Designing a minibinder for a DUF3558 domain-containing protein

The surface our binder covers is a spread of beta strands, edged by loops and helices, where aromatic and aliphatic side chains lie among charges of both signs. It belongs to a DUF3558 domain-containing protein from Xanthomonadaceae. The 92-residue binder meets it mainly through its third helix.

Target sequence: MKRSIVAMASIAMLSLSACGGSQPPAASATPAAATAASPDAELEQLKTTTPVDACATLTPEKLKTVYPDLTFDVHQKIDPQMSGYVWDSRCVYWAGVGTIDFAKDAPTHTVEIFIATSATPEKAKANLASRHELATTTSGYQAQPTLGENAYSATDTGMGRLFFVKGQSEIQINVSDLKTTNDAKVKNAIALAQSL

Starting binder: SDVFDFVDDVFEKKAPESLKAIAEILLKKAEEKNNEGLILKAIYLRDIYFEAESEFERAKRDGKKVSKKDFYEKNLSPLFDEFKAIAEALNG

Structure prediction before any mutation:
Amino acid sequence: MKRSIVAMASIAMLSLSACGGSQPPAASATPAAATAASPDAELEQLKTTTPVDACATLTPEKLKTVYPDLTFDVHQKIDPQMSGYVWDSRCVYWAGVGTIDFAKDAPTHTVEIFIATSATPEKAKANLASRHELATTTSGYQAQPTLGENAYSATDTGMGRLFFVKGQSEIQINVSDLKTTNDAKVKNAIALAQSL
Amino acid sequence: SDVFDFVDDVFEKKAPESLKAIAEILLKKAEEKNNEGLILKAIYLRDIYFEAESEFERAKRDGKKVSKKDFYEKNLSPLFDEFKAIAEALNG
């Protein structure tokens, strides 16, 4: 991994929040730090960043548009919480019979969404870029440029994973089942991503 | 029984980072039994482990001093009962 924060030693002061509106100036571009921003400044900016709740983002109604014959219940939810320099949130959905209980019920389908929301869109993009660099040599890798720069999917037996950025959030959607092809899983994950 | 005892031993005596190896063992045993529900449960546990690894690597990349053991324990120890439930189902 290359250290980009040194390369961004531009002195631009700063916060252009009024002007660009789209970007706090802190630490854009790349892993590891920035413009005049310090780790303390990034954390303070993160505290003023609206967290993104994974269950509220990928709702049962959106799941129904891709899986009209399934009912998904929340198996695990992690409300947004600070972890390092992001707000992390998670929602895990299982579809199967009745009330889902890990000790009793076996899912037939799972859908998972993980959201890491950064203080800036550039930090979210940098996080995805770092993940993507490691992914390009793995089996099942496929670029997904319609979802943005460095967006990609990866497959394994029973699993399709999709990684992309939306705004300030790095998002991972995983879908699992044992009855469909890997291509179908990736298509379902993309359809879910497009519903967001 | 041996898988169940191993899960208990890892949680009591070893760092939670050994849960990756356990998740892979549980997945392999579920596949050997051709038990689709346990396969999907084991895949779920492996996914949570992979995401914890990704979060740890992000924290390291951001220059944060993190203990690998503490990070994994905070993120993975709440899953202990789910690991045990799969191990128990595979034992009997």
């Amino acid at each position: 991994m290359k250290r980009s924060i040194v390369a961004m030693a531009s002195i631009a002061m700063l916060s252009l929040s009024a002007c660009g509106g789209s970007q706090p100036p802190a630490a854009s571009a790349t892993p590891a730090a920035a413009t005049a921003a310090s780790p303390d400044a990034e954390l303070e900016q993160l505290k003023t960043t609206t967290p993104v709740d994974a269950c509220a983002t990928l709702t049962p109604e959106k799941l129904k548009t891709v899986y009209p014959d399934l009912t998904f219940d929340v198996h695990q939810k992690i409300d947004p919480q600070m972890s390092g320099y992001v707000w992390d949130s998670r929602c895990v959905y299982w579809a199967g019979v009745g009330t889902i209980d890990f000790a009793k019920d076996a899912p037939t389908h799972t859908v998972e969404i993980f959201i890491a929301t950064s203080a800036t869109p550039e930090k979210a993009k940098a996080n995805l870029a770092s993940r993507h660099e490691l992914a390009t040599t793995t089996s099942g890798y496929q670029a997904q440029p319609t979802l943005g720069e460095n967006a990609y999917s990866a497959t394994d037996t029973g699993m399709g994973r999709l990684f992309f950025v939306k705004g300030q959030s790095e998002i991972q959607i995983n879908v699992s089942d044992l009855k469909t092809t890997n291509d179908a899983k990736v298509k379902n994950a993309i359809a879910l991503a497009q519903s967001l | 029984s041996d898988v169940f005892d191993f899960v208990d031993d890892v949680f009591e005596k070893k760092a939670p980072e050994s849960l990756k190896a356990i998740a892979e063992i549980l997945l392999k045993k579920a596949e050997e039994k051709n038990n689709e529900g346990l396969i999907l449960k084991a895949i779920y546990l492996r996914d949570i482990y992979f995401e914890a690894e990704s979060e740890f690597e992000r924290a390291k990349r951001d220059g944060k001093k993190v203990s690998k053991k503490d990070f994994y324990e905070k993120n993975l120890s709440p899953l202990f009962d789910e690991f045990k439930a799969i191990a128990e189902a595979l034992n009997g």

Every structure and binding effect here is computed, and nothing is measured. Substitutions are always in the binder, and each design is built on and compared with the baseline, the best design so far.

Q: How should we rate E55D: better binder, worse binder, or equivalent?

A: A worse binder, by prediction. Binder Glu55, in helix 3, sits near the like charge of target Asp88, and so does the shorter aspartate. The contacts do not explain the loss.

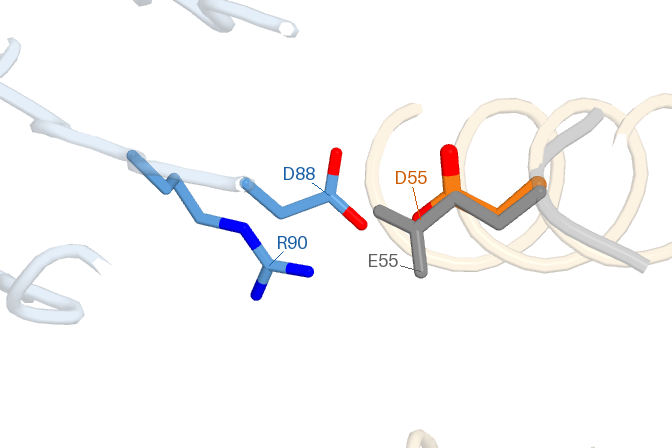
E55D beside target Asp88 and Arg90, with the old side chain gray, the new one orange and target residues blue. Here and below, any dashes link polar atoms that lie close in one sampled model; the text follows the consensus of the predictions, so the two can differ.

Q: Is there any binding benefit from L40Y, D47E, E51Q and A85P together?

A: None; the set is a predicted liability. In helix 3, Tyr40 keeps leucine's packing and adds hydrogen bonds to the target backbone at Thr108 and Leu178. Binder Glu47 keeps the salt bridge to target Arg161, while Gln51 gives up the one to target Arg131. Binder Pro85 has no steady contact, but proline may disturb helix 4. We cannot single out a culprit.

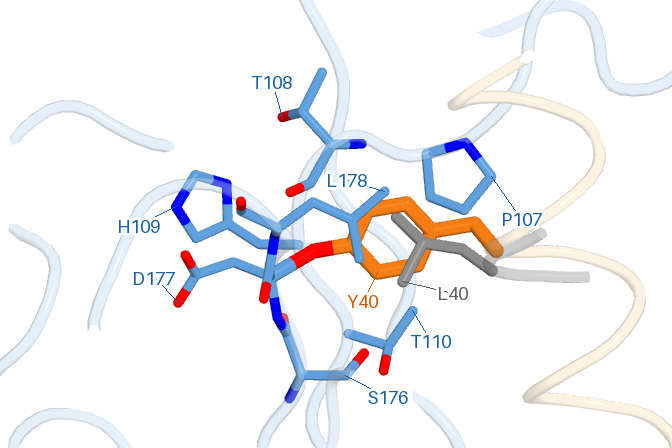
L40Y among target Pro107, Thr108, Ser176, Asp177 and Leu178.

Q: How does K41E affect the thermodynamic favorability of binding?

A: Computed favorability drops sharply. Binder Lys41, in helix 3, lies against target Trp94 and Pro107 and donates a hydrogen bond to the backbone of Asp105. With glutamate, the binder cannot be placed reliably. A shorter, negative side chain probably suits this ring-lined site poorly.

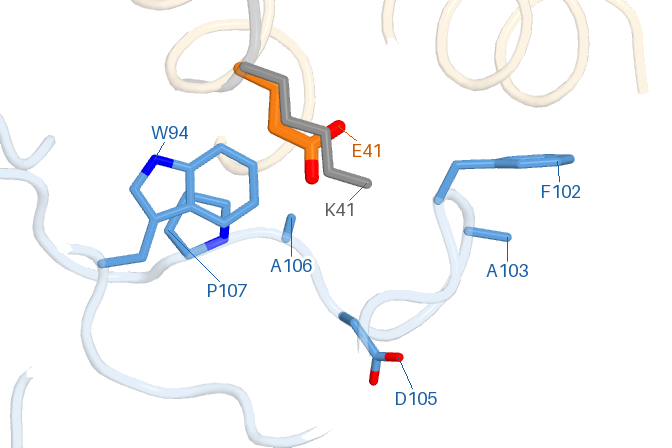
K41E near target Trp94, Asp105 and Pro107.

Q: What binding outcome should we expect from R58W, relative to the baseline?

A: Binding is expected to be severely impaired. Binder Arg58, late in helix 3, rests on target Val86 and Asn127 and forms a salt bridge with Asp88. The tryptophan design yields no trustworthy complex, plausibly because a rigid, neutral ring replaces a flexible, positive chain.

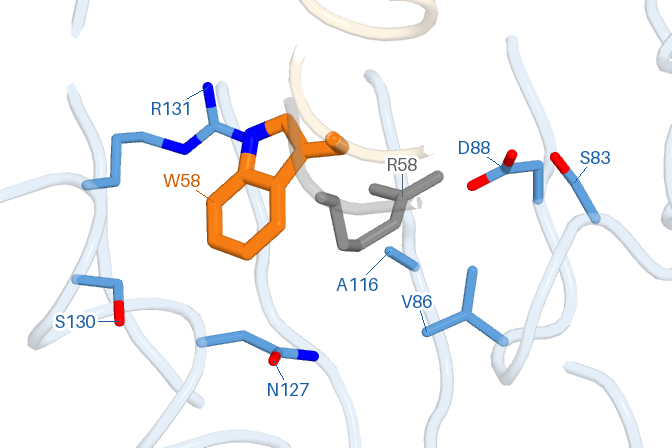
R58W with target Val86, Asp88 and Asn127.

Q: How does I48S change binding?

A: It greatly erodes predicted binding. Binder Ile48, midway along helix 3, packs against target Arg90 and Phe114, whereas serine makes no lasting contact. Its binder neighbors Asp47, Phe50 and Glu51 lose contacts too, suggesting that nonpolar bulk here seats the middle of the helix.

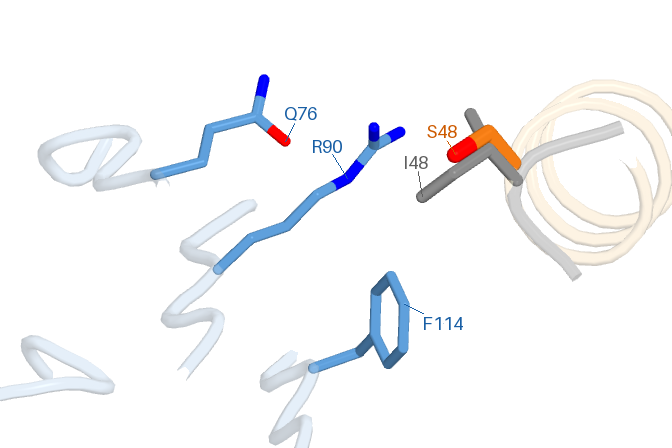
I48S facing target Gln76, Arg90 and Phe114.

Q: Would you kindly tell me whether the A59L design binds more tightly or more loosely than the baseline?

A: More tightly, as modelled. Binder Ala59, in helix 3, has no steady contact, but leucine just reaches target Ser83 and Gly84, and binder Arg58 gains a hydrogen bond to that serine. The longer side chain may help settle this edge of the interface. A59L is carried forward in a new baseline.

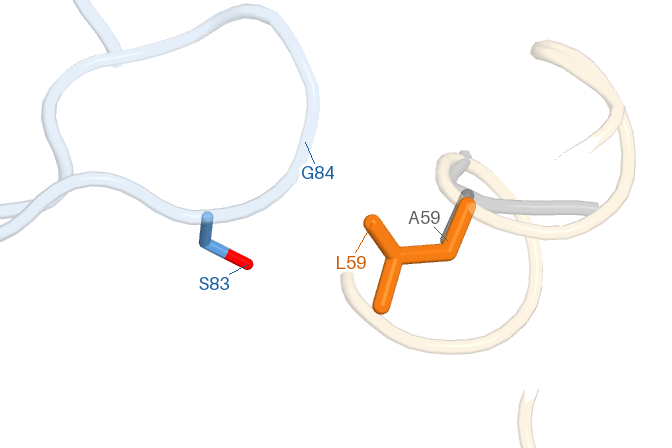
A59L beside target Ser83 and Gly84.

Q: Do Y44H, F50L, E55L and E82K make a better, worse or equivalent binder?

A: A worse one, the prediction says. In helix 3, His44 keeps tyrosine's packing on target Val92 and Trp94, but trades contacts with His75 and Gln76 for a hydrogen bond to Glu112. The new leucines only graze target Arg161 and Asp88. Lys82, in helix 4, still bonds to target His75 and adds packing on Phe102. Binder Arg58 also swaps its salt bridge from target Asp88 to Glu170. Any of these shifts could contribute.

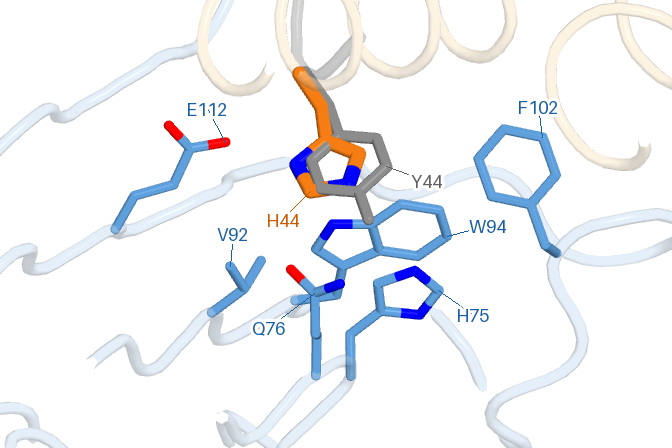
Y44H among target His75, Gln76, Val92, Trp94 and Glu112.

Q: Does binding gain anything from L40I, I43K, E51Q and K64R?

A: No, together they are predicted to hurt. Binder Ile40 loses leucine's contacts with target Thr108 and Ser176, and Lys43 only brushes target Met159, where isoleucine packs. Salt bridges from binder positions 46 and 51 to target Asp156 and Arg131 disappear. Arg64, in a binder loop, adds a hydrogen bond to the backbone of target Gly84, apparently too little compensation.

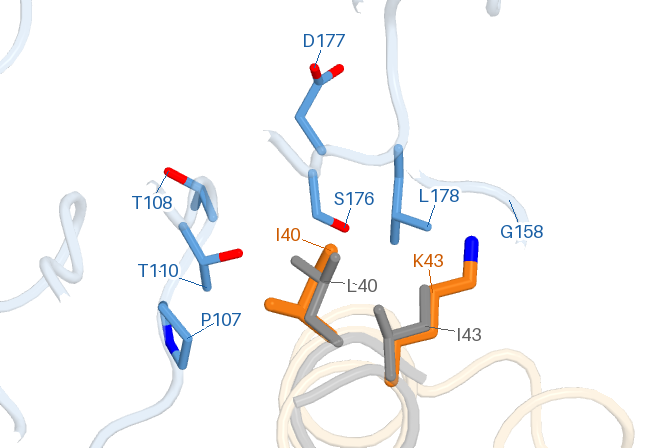
L40I and I43K near target Pro107, Thr108, Gly158, Ser176 and Leu178.

Q: What happens to the favorability of binding with K65D?

A: It is essentially unaffected in the calculation. Neither side chain at this loop position holds a target contact, which probably explains why reversing the charge is tolerated. Binder Lys41 picks up packing on target Ala106, but the baseline stays.

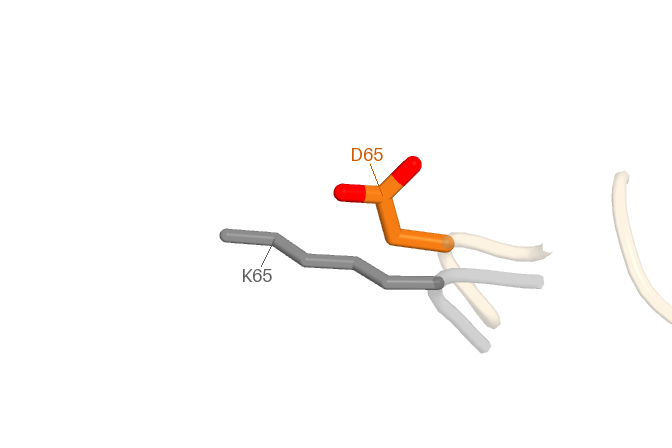
K65D, with no target residue close enough to draw.

Q: Against the baseline, what is the expected outcome of G37F?

A: Much weaker predicted binding. Binder Gly37, early in helix 3, lightly touches target Ala106 and Pro107. With phenylalanine, no dependable binding arrangement emerges. The helix probably passes too close to this target loop to admit a ring.

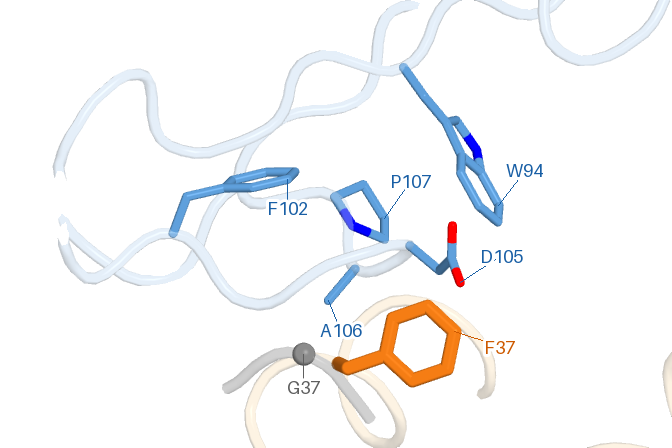
G37F beside target Trp94, Ala106 and Pro107.

Q: Briefly, what does R58Y do to binding?

A: It badly erodes modelled binding. In the baseline, binder Arg58 has its hydrogen bond to target Ser83 as well as its packing and the bridge to Asp88. Tyrosine, like tryptophan, leaves the binder's placement uncertain, strengthening the inference that this site prefers a long, positive side chain.

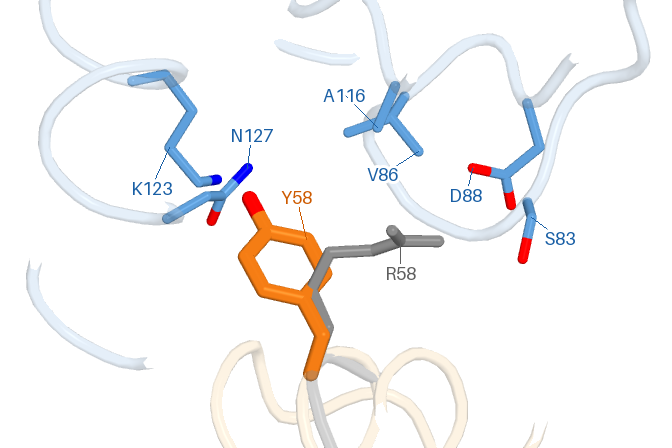
R58Y laid onto the earlier design's pose, with target Ser83, Val86, Asp88 and Asn127.

Q: Could you tell me whether E36I tightens or loosens the baseline's hold?

A: It loosens the predicted hold, unfortunately. Isoleucine, early in helix 3, keeps glutamate's packing on target Leu178 but loses the salt bridge to Lys179. Farther along the binder, Ile43, Arg58 and Arg61 also lose contacts. An acidic residue may fit better near that target lysine.

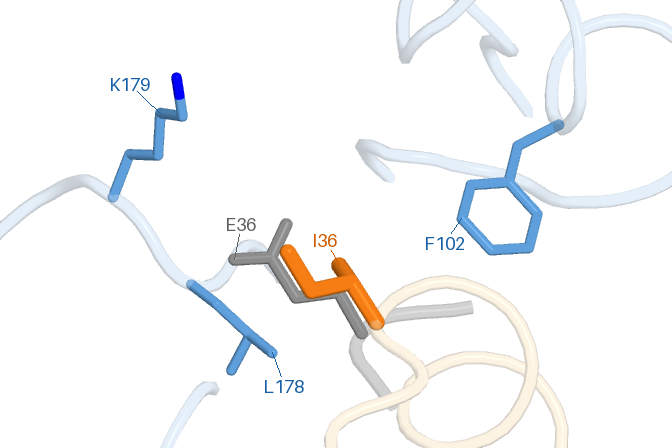
E36I near target Phe102, Leu178 and Lys179.

Q: What is your verdict on R61M: better binder, worse, or equivalent?

A: A far worse binder, as computed. Binder Arg61, near the end of helix 3, packs against target Ser130 and hydrogen-bonds to it; methionine hardly reaches it. Binder Arg58 also loses its bond to target Ser83 and now lies near the like charge of target Arg131. The cost may reflect this wider disturbance more than any single bond.

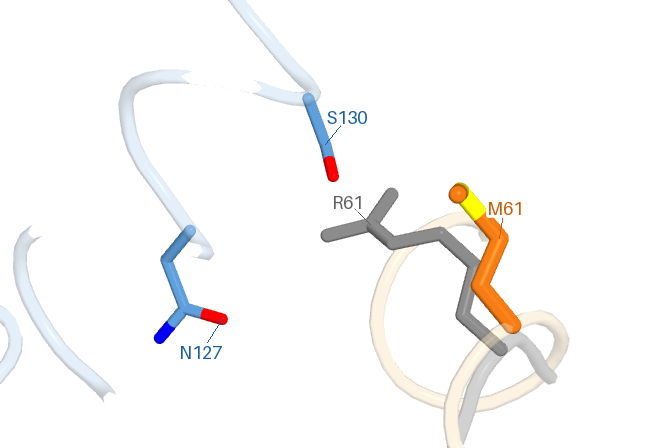
R61M beside target Asn127 and Ser130.

Q: Any binding benefit from E36I, K41W, F50I and E82F?

A: None; they are a major predicted liability, and no credible complex results. In the baseline, these positions touch target Lys179, Trp94, Arg161 and His75, respectively. E36I hurts alone and position 41 is already sensitive to glutamate, but we cannot apportion the damage.

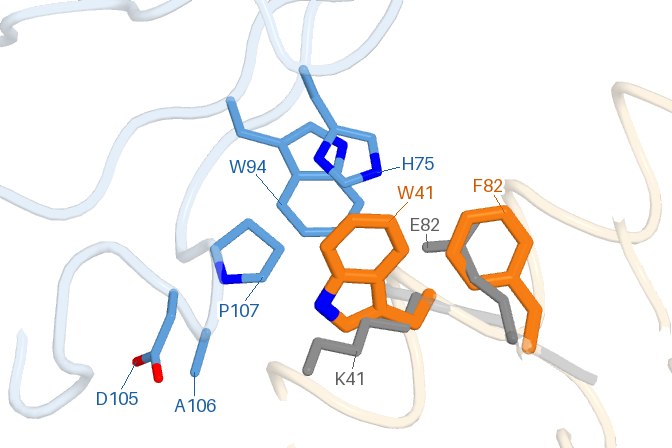
K41W and E82F laid onto the earlier design's pose, with target His75, Trp94, Asp105 and Pro107.

Q: How does the thermodynamic favorability of binding respond to E36L?

A: It falls steeply in the prediction. The binder adopts a different pose, with its Leu36 against target Thr108, His109 and Ser176 through Leu178, and no bridge to Lys179. Much of that patch holds binder Leu40 in the baseline, so the new leucine may compete for it. More contacts at one residue need not improve the whole.

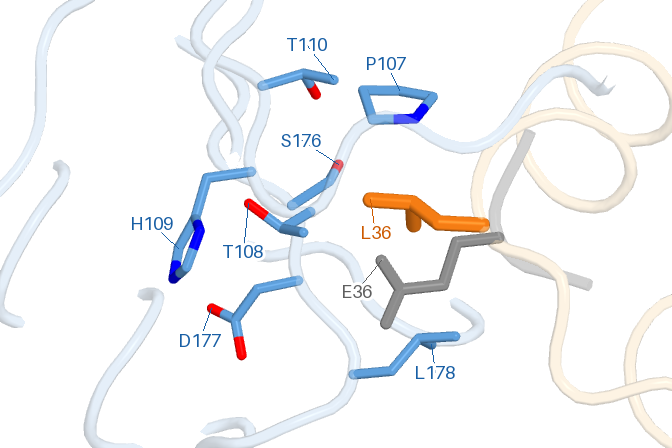
E36L, with the old binder laid onto the new pose, near target Thr108, His109 and Leu178.

Q: How is D47N expected to compare with the baseline?

A: Predicted binding is comparable. Binder Asp47, in helix 3, forms a salt bridge with target Arg161 but presses against the negative Glu112. Asparagine surrenders the bridge and hydrogen-bonds to that glutamate instead, so gain and loss may cancel. The baseline keeps aspartate.

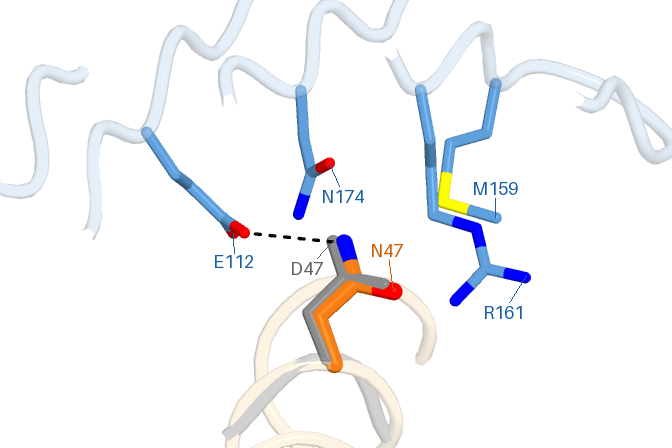
D47N among target Glu112, Met159, Arg161 and Asn174.

Q: In short, how do E36D, I43L, E51Q and L79Y change binding?

A: They boost predicted binding, and all are carried forward. In helix 4, Leu79 only skims target Gln76, whereas tyrosine packs against it and hydrogen-bonds to target Arg90. Binder Asp36 stays on target Leu178 without the Lys179 bridge, and position 43 shifts from target Met159 to Gly158. Binder Gln51 keeps target Phe114 and Gln172 but loses the Arg131 bridge. Elsewhere, binder Asp47 gains a hydrogen bond to target Asn174, while Ile48 leaves target Phe114. The tyrosine is a tempting explanation, but no design isolates it.

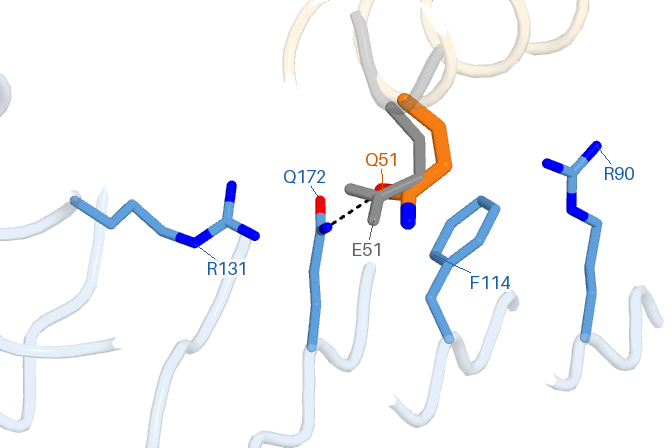
E51Q with target Arg90, Phe114, Arg131 and Gln172.

This design, carrying E36D, I43L, E51Q, A59L and L79Y, is the best overall. Its interface is confidently modelled, and it is predicted to bind far better than the start.

Final binder: SDVFDFVDDVFEKKAPESLKAIAEILLKKAEEKNNDGLILKALYLRDIYFQAESEFERLKRDGKKVSKKDFYEKNLSPYFDEFKAIAEALNG

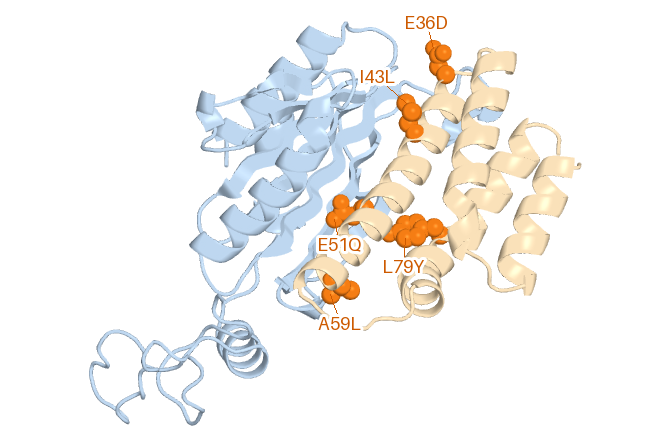
The final complex, with the target pale blue, the binder pale orange and side chains that differ from the start as orange spheres.

So what does this target want? The predictions favor a binder whose third helix carries the interface: Lys41 against target Trp94 and Pro107, nonpolar Ile48 against target Arg90, Arg58 paired with target Asp88, and Arg61 on target Ser130. They also favor a tiny residue at binder position 37, an acid at 36 and leucine at 59. Binder Leu40, Tyr44 and Tyr79 supply packing, though the evidence comes only from combined substitutions, and Gln51 appears in both better and worse designs. Position 47 tolerates asparagine, and 65 aspartate.

The predictions argue against aromatic rings at binder positions 37 and 58, leucine or isoleucine at 36, a reversed charge at 41, serine at 48, a shortened acid at 55 and methionine at 61.